Changing a minibinder against enoyl-CoA hydratase

The target is enoyl-CoA hydratase from Gammaproteobacteria.

Target sequence: MPQDLICHHENDGIHHIALNRPKKRNALNIAMMKSLTALLNTINAINTSKGILITANGPAFSAGADLSEMKERPSEITHALLDLVAALEKNQLMMNIMIEEDVFAGAHILIGFAHSVMALESVRFKLPEVERGIWPFLVMSVLKRSMPHKHAWKMMLTAKALDATKACHYGLISDVEDSKDALNQRVNEWSQMVRSLDVTTVKRATHAWSKLDELSYVDGHSMCGKLLLETLQHSEATSLLDF

Starting binder sequence: SMTEADRLEEGNGILSAIRIGLRLVDKHRNNPENVKAIIQHMIGLTEMMIRDDLTPDEAKEVKRLLKAVKESKSDKEKVALLRQIAAVSAEILS

Predicted structure:
């Protein structure tokens, strides 16, 4: 039987998605990206979904886009990657990523769309594209929104690895833990917190977050004011105000 | 680079997503709204697989089964037909 490139299970509304191409350091090939895209869209359609946790099986979190497919099928792999980005942008569920191994190149796109990213202190973050005569254009778009401009440019220009403590300090990731047990505990706490949230409110928040980049300052405030009013008019949000 | 044998070992990404959808239908079987939503997404995934991963000759049986899914009035029957689509597609892609 062919090995699944993505493993999935759901526990009380948290969908665990594991990258599962360890023999190729979890390089994102067309098949894996299509599976991720399809799964993200399916999970978002289930009205009892509450959150997403992404992990990876193998010696790296992900090596980034599959280099042989970039060479052999550049149009196809580019379209698969853009479809994945669209699914990540449309995702309305809280998304966490648990990182135990190094992250390369296009894999940073997942990080940029996550609402939380938790890594072991030993993890390194690297954009090697310039060493190959190419540029991390989609990652660049994500980094512009994720970390200070000068550090993002340094990472892209130098291809030098960024350690987890600096990645957290710059805002690329949200948490660093020095042991797997501490990391697991932090991830479990996150999942419990997400299960306790009003999912309608969270979906409004993530949708608004995505749209704010397209709106003027005034129009964005108007949209957010309307969403606040809609949220206050629902009974679950009103009950949380009864402190 | 990957050999042909390595690629055969890794399977098809869309078919893998359809199989996950079938497991999700089973898990959510007591929630009709979730079942209907998952079915609609598996229909779309099947259409994508036909377009991207099957030749016209390979797709003939899968297209016939998909038409039956769309025409069925029963969610239970739609799921049974989607299981047949997964089985036929696995045979074709193996």
């Amino acid at each position: 039987m062919p090995q699944d490139l993505i493993c999935h299970h759901e526990n009380d509304g948290i969908h665990h998605i594991a990258l599962n191409r360890p023999k190729k350091r979890n390089a994102l090939n067309i098949a894996m990206m299509k599976s991720l895209t399809a799964l993200l869209n399916t999970i978002n359609a289930i009205n009892t979904s509450k959150g997403i946790l992404i992990t990876a099986n193998g010696p790296a979190f992900s090596a980034g886009a599959d280099l042989s497919e970039m060479k052999e099928r550049p149009s196809e792999i580019t379209h698969a990657l853009l479809d994945l980005v669209a699914a990540l942008e449309k995702n309305q569920l809280m998304m966490n990523i648990m990182i135990e191994e190094d992250v390369f190149a296009g894999a940073h796109i997942l990080i940029g769309f996550a609402h939380s990213v938790m890594a072991l202190e030993s993890v390194r973050f690297k954009l090697p594209e310039v060493e190959r005569g190419i540029w991390p254009f989609l990652v660049m778009s994500v980094l512009k929104r994720s970390m200070p401009h000068k550090h993002a440019w340094k990472m892209m220009l130098t291809a030098k690895a960024l350690d987890a403590t600096k990645a957290c300090h710059y805002g690329l990731i949200s948490d660093v833990e020095d042991s797997k047990d501490a990391l697991n505990q932090r991830v479990n706490e996150w999942s419990q917190m997400v299960r306790s949230l009003d999912v309608t409110t969270v979906k409004r928040a993530t949708h608004a977050w995505s749209k704010l980049d397209e709106l003027s300052y005034v129009d964005g405030h108007s949209m957010c004011g309307k969403l606040l009013l809609e949220t206050l008019q629902h009974s679950e949000a009103t009950s949380l105000l009864d402190f | 680079s990957m050999t042909e044998a390595d690629r055969l070992e890794e399977g098809n990404g869309i078919l893998s997503a359809i199989r996950i959808g079938l497991r999700l239908v089973d898990k959510h079987r007591n929630n009709p709204e979730n079942v209907k939503a998952i079915i609609q997404h598996m229909i779309g995934l099947t259409e994508m697989m036909i377009r991207d991963d099957l030749t016209p000759d390979e797709a003939k049986e899968v297209k016939r089964l998909l038409k039956a899914v769309k025409e069925s009035k029963s969610d239970k029957e739609k799921v049974a037909l989607l299981r047949q689509i997964a089985a036929v597609s696995a045979e074709i892609l193996s």

Every structure and every change in binding described here is computed, not measured.

What happens if the binder changes from V to A at position 25? This valine, in the first helix, has no lasting contact with the target.

Prediction: The variant is expected to bind about as tightly as the parent sequence. Alanine makes no lasting contact either, which probably explains the indifference. The parent sequence is replaced only when a variant improves on it, so V25 stays.

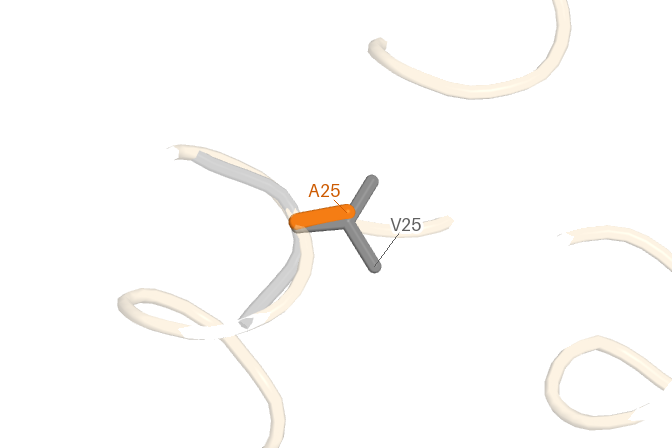
V to A at position 25, with the old side chain gray and the new one orange; target residues, blue in other close-ups, are too distant to appear. In every panel, a dashed line is a polar contact in that particular model; the discussion ignores those that don't recur across predictions.

What about N to F at position 34, in the second helix? The asparagine rests against target I46 and hydrogen bonds to N47 and T48.

Prediction: This variant is predicted to bind much more weakly, and it cannot be placed reliably on the target. Phenylalanine is bulky and lacks asparagine's hydrogen-bonding groups, so it likely suits this polar loop poorly.

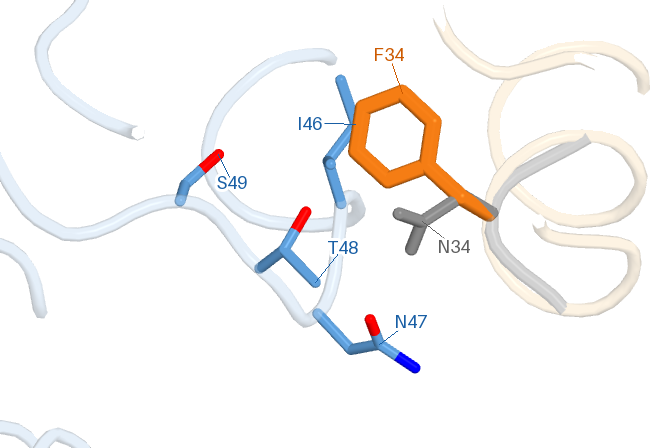
N to F at position 34, overlaid on the earlier pose, with target I46, N47, T48 and S49.

Does N to D at position 31 matter? This binder loop residue only grazes target N47 and T48.

Prediction: A weaker binder is expected. Aspartate grazes the same pair, so the contacts do not explain the result, though the added negative charge may play a part.

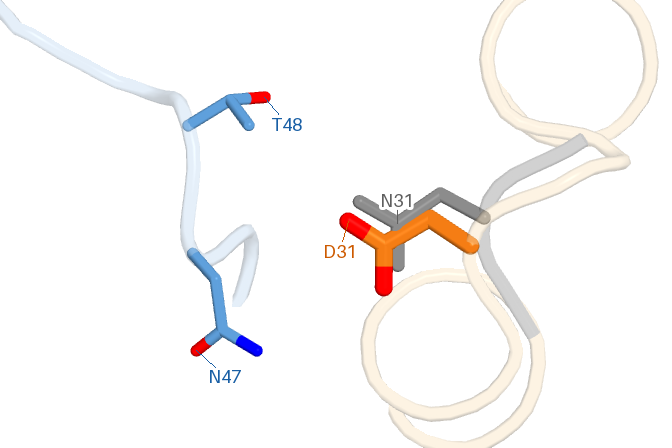
N to D at position 31, beside target N47 and T48.

How do E to T at position 33 and I to N at position 38 fare together? In the second helix, E33 hydrogen bonds to target N47, and I38 lies against target I46.

Prediction: The pair is predicted to bind much more weakly. Both new residues make only faint contact, and the binder shifts. Losing a hydrogen bond and putting a polar group beside hydrophobic I46 could each contribute.

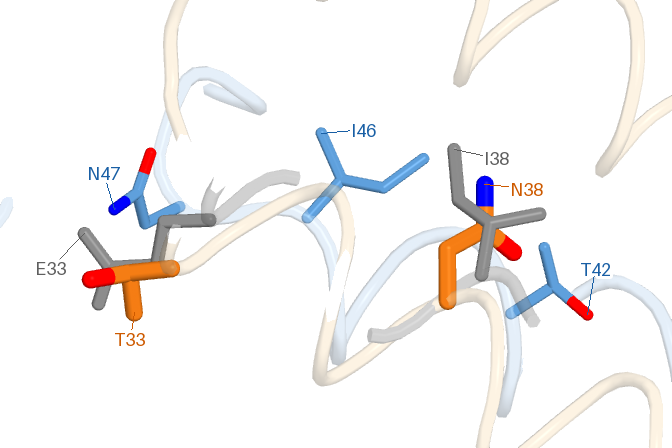
I to N at position 38 and E to T at position 33, with target T42, I46 and N47.

What follows from I to V at position 14 and H to S at position 28? In the first helix, I14 leans on target K34, and H28 hydrogen bonds to target E10.

Prediction: This is expected to be a much weaker binder. V14 still meets K34, while S28 has no stable partner and binder K27 gains a salt bridge to target E10. These modest differences do not readily explain so large a loss.

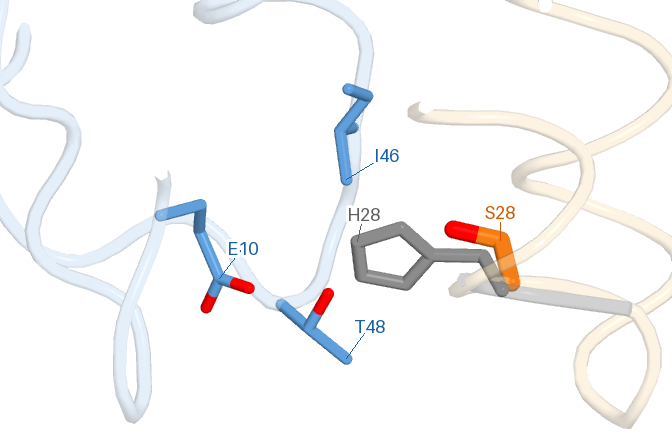
H to S at position 28, near target E10, I46 and T48.

What if R to D at position 7, E to Y at position 10 and I to F at position 38 come together? Binder R7 has no regular partner. Binder E10 touches target L5, forms a salt bridge with R21 and hydrogen bonds to N29, while I38 meets target I46.

Prediction: The variant is predicted to bind far more weakly, with no dependable bound arrangement. The two large rings or the altered charges may be responsible, but their effects cannot be separated.

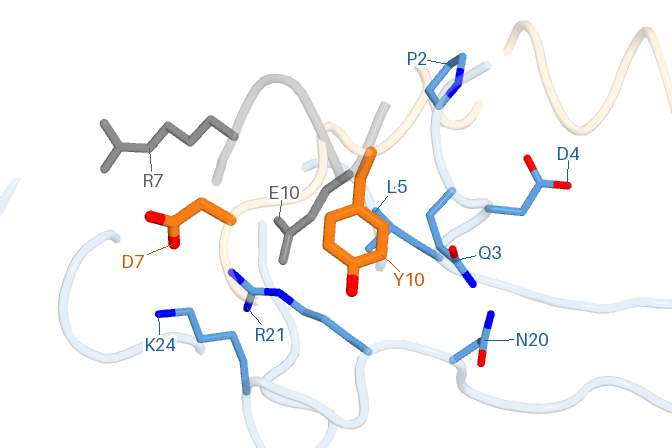
E to Y at position 10 and R to D at position 7, with target residues including L5 and R21.

How does the binder respond to G to F at positions 11 and 13, plus I to V at position 38? Both first-helix glycines skim target A31, with G13 also near S35, and I38 contacts target I46.

Prediction: It is expected to bind more weakly. F11 finds no lasting partner, F13 spreads over target L5, I6, A31, M32 and S35, and V38 meets T42 and I46. The binder shifts, suggesting that the added bulk may cost more than the new contacts repay.

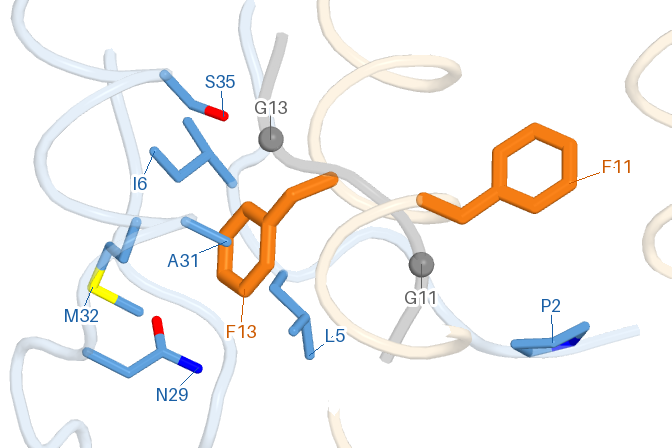
G to F at positions 11 and 13, with target residues including L5, A31 and S35.

What comes of E to A at position 9, L to P at position 24 and L to V at position 45? Binder E9 has a backbone hydrogen bond to target Q3 and a salt bridge to K23. L24 sits against target H8 and I46, and L45 against target A38.

Prediction: The result is expected to be a weaker binder. A9 loses its partners and V45 scarcely reaches A38. P24 keeps its contacts and adds target L39, but proline lacks a backbone hydrogen bond donor and may strain the first helix.

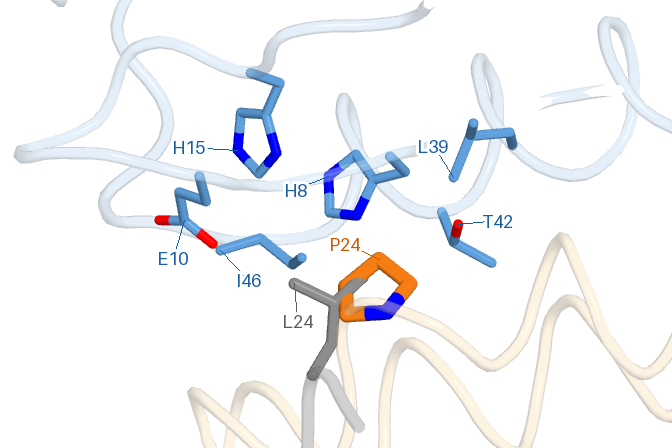
L to P at position 24, with target residues including H8, L39 and I46.

What about E to F at position 10, S to F at position 16 and L to V at position 24? Binder E10 engages target L5, R21 and N29, S16 brushes D4, I6 and S35, and L24 spans H8 and I46.

Prediction: This combination is predicted to bind much more weakly. The binder moves, placing F10 against target I30, A31 and K34, and F16 against I6 and H8. V24 retains only I46. Both the added rings and the shorter side chain at 24 could disturb the fit.

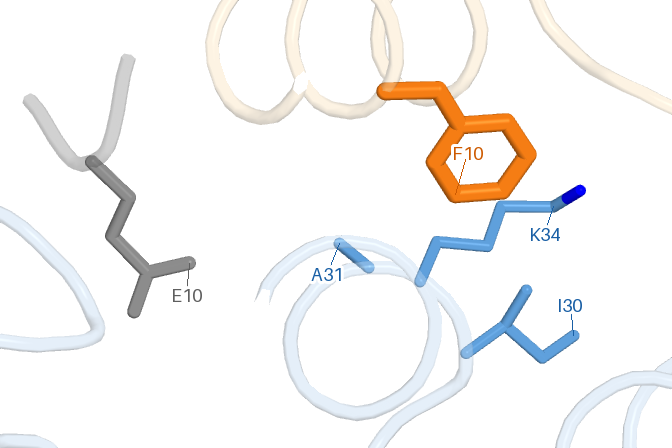
E to F at position 10, with the old binder overlaid on the new pose beside target I30, A31 and K34.

What do I to Y at position 14 and L to V at position 24 do together? I14 rests on target K34, and L24 on target H8 and I46.

Prediction: A much weaker binder is expected. Y14 still lies against K34, but V24 hardly reaches H8 or I46. Valine may be too short for this patch, although the tyrosine could share the blame.

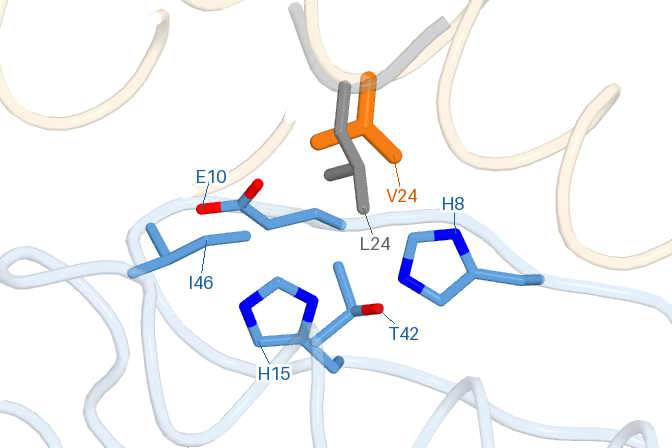
L to V at position 24, with target residues including H8 and I46.

How do E to L at position 10 and I to V at position 20 compare with the parent sequence? Binder E10 contacts target L5, R21 and N29, while I20, further along the first helix, touches target H8 and L39.

Prediction: The variant is predicted to bind more weakly. L10 settles against target I30 and A31, and V20 keeps both neighbors. Leucine's inability to form a salt bridge may matter, as may valine's smaller surface.

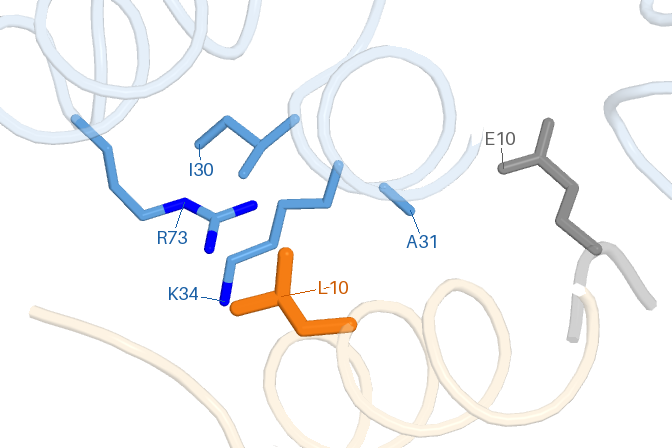
E to L at position 10, with the old binder overlaid on the new pose beside target I30, A31, K34 and R73.

What happens with H to N at position 28, D to Y at position 53 and A to E at position 90? H28 hydrogen bonds to target E10, and D53, in the second helix, forms a salt bridge with target K34. A90, in the fourth helix, has no regular partner.

Prediction: The variant is predicted to bind more tightly, and all three changes enter the parent sequence. Y53 lies against K34, N28 grazes target I46 and T48, and E90 brushes target M1. The binder shifts: its E9 leaves target Q3 and K23, while its M2 and D6 reach target R73. Tyrosine may suit the hydrocarbon stretch of lysine, but no single change can take the credit.

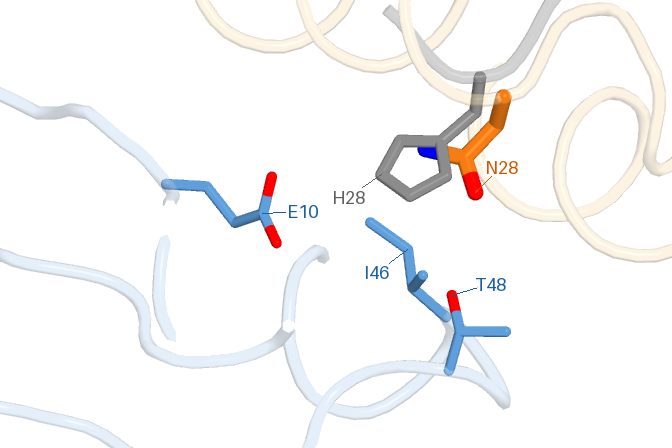
H to N at position 28, near target E10, I46 and T48.

What about D to Y at position 6, E to L at position 10 and L to F at position 24? Both binder acids now form salt bridges with target R73, close to the negatively charged E69. Binder E10 also touches target I30 and A31, and L24 still meets H8 and I46.

Prediction: This is expected to be a far weaker binder, and no trustworthy placement emerges. Removing both salt bridges is a plausible cause, and phenylalanine may also crowd its site.

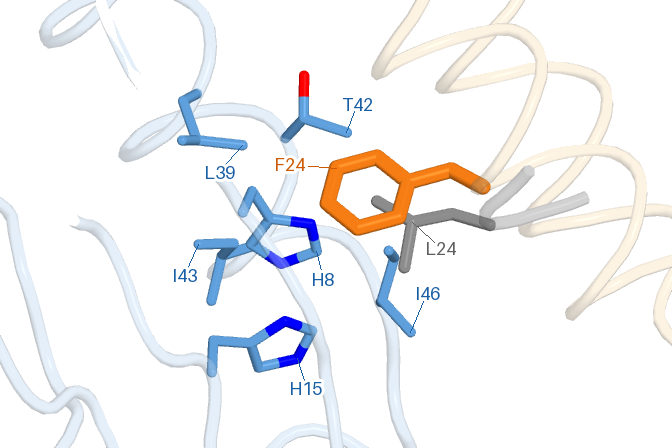
L to F at position 24, with target residues including H8, L39 and I46.

Does H to Q at position 41 make a difference? This second-helix histidine sits against target N41 and T42.

Prediction: The variant is expected to be a stronger binder, and Q41 is carried forward. Glutamine contacts target T42 and A45. Its flexible side chain may follow the target helix more comfortably than a rigid ring does.

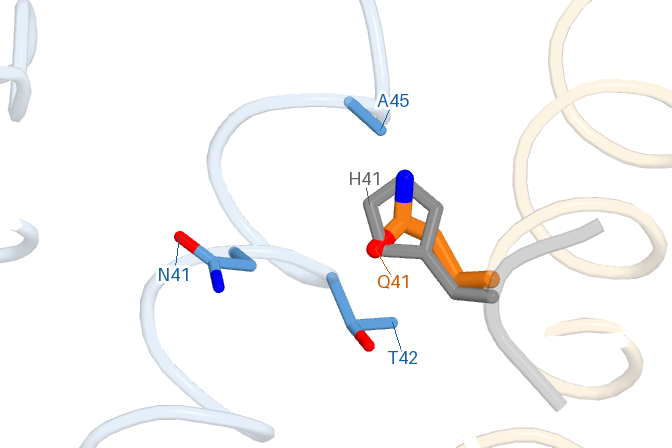
H to Q at position 41, beside target N41, T42 and A45.

What does reversing a charge do, with E to K at position 90? In the current parent sequence, E90 rests against target M1.

Prediction: Binding is predicted to be essentially unchanged, so E90 stays. Lysine touches M1 too, suggesting that the sign of the charge matters little here.

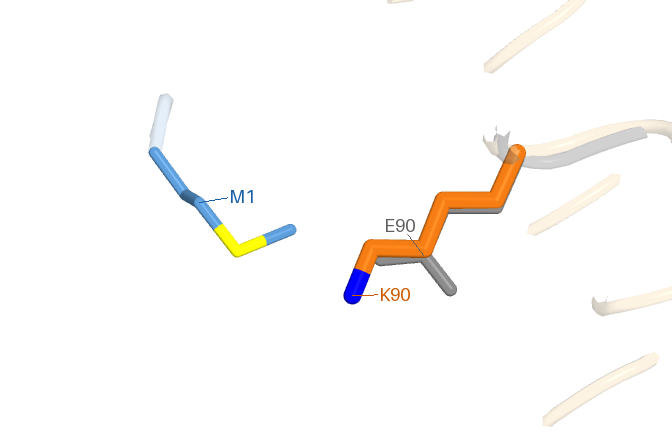
E to K at position 90, beside target M1.

How do E to Y at position 9, N to H at position 28 and E to L at position 33 fare? Binder E9 now hydrogen bonds to target N29, touches A31 and lies near E69. N28 skims target I46 and T48, and E33 hydrogen bonds to target N47.

Prediction: The variant is predicted to bind more weakly. Y9 contacts target P2, L5 and A31, and H28 regains its bond to target E10. However, L33 only brushes N47, and binder N34 also loses a hydrogen bond to that residue. The lost polar contacts may outweigh the gains.

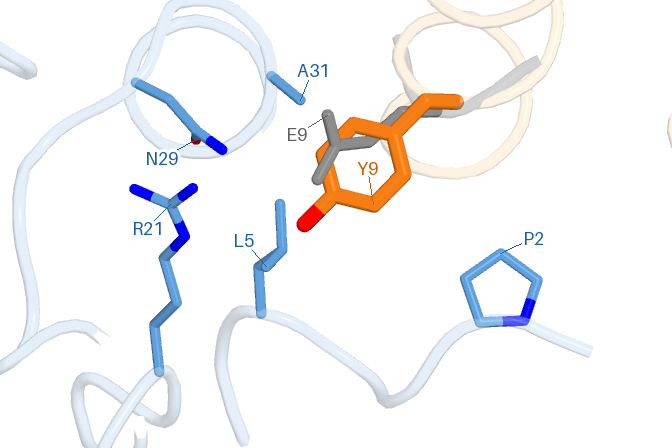
E to Y at position 9, with target P2, L5, R21, N29 and A31.

What comes of G to A at positions 13 and 21? In the first helix, the backbone of G13 hydrogen bonds to target S35, while G21 has no consistent contact.

Prediction: The variant is predicted to bind more tightly, and both changes are kept. A13 nestles against target A31, and A21 lightly touches T42. Alanine favors a helix more than glycine does, so the pair may steady the binder while filling small gaps. Neither change is tested alone.

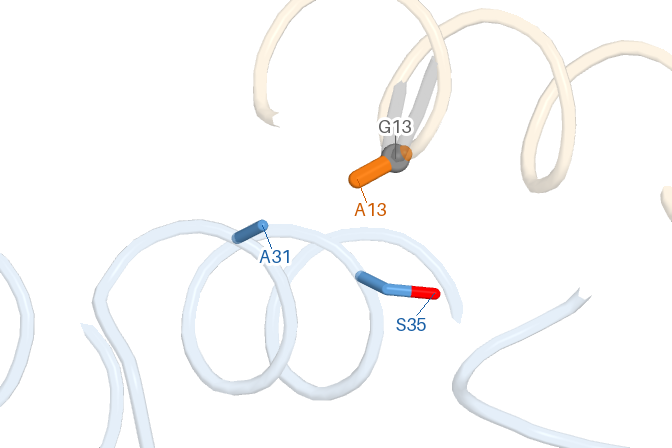
G to A at position 13, beside target A31 and S35.

This variant is the best design overall and is predicted to bind much more tightly than the start. It carries G to A at positions 13 and 21, H to N at 28, H to Q at 41, D to Y at 53 and A to E at 90.

Final binder sequence: SMTEADRLEEGNAILSAIRIALRLVDKNRNNPENVKAIIQQMIGLTEMMIRDYLTPDEAKEVKRLLKAVKESKSDKEKVALLRQIAAVSEEILS

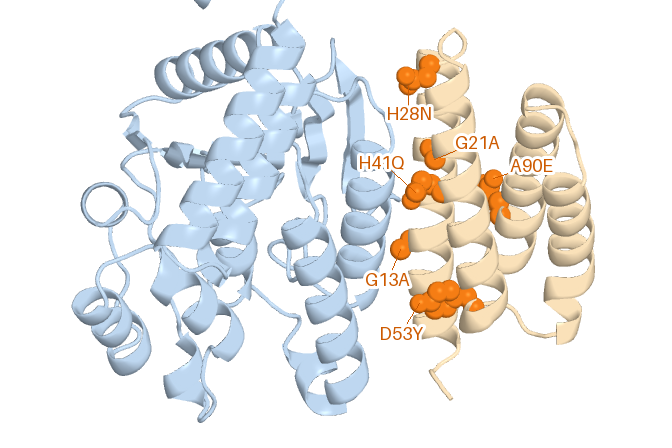
The final complex, with the target pale blue, the binder pale orange and the changed side chains as orange spheres.

The predictions favor a binder whose first two helices present a hydrophobic face: I20, L24 and I38 against target H8, L39 and I46, flanked by binder A37 on target A45 and binder L45 on target A38. The best design adds small alanines at 13 and 21, a flexible glutamine at 41 and an aromatic ring at 53, although only the glutamine's benefit is isolated.

Around that face, the predictions favor polar partners: binder E33 and especially N34 for the target loop at N47 and T48, acids at 6 and 10 for target R73, E9 for target N29, and K27 for target E10. They argue against phenylalanine at 34 and aspartate at 31. With less certainty, because the changes come in groups, they also discourage large rings at 11 and 13, removing the acid at 10, and replacing binder I14, L24 or I38.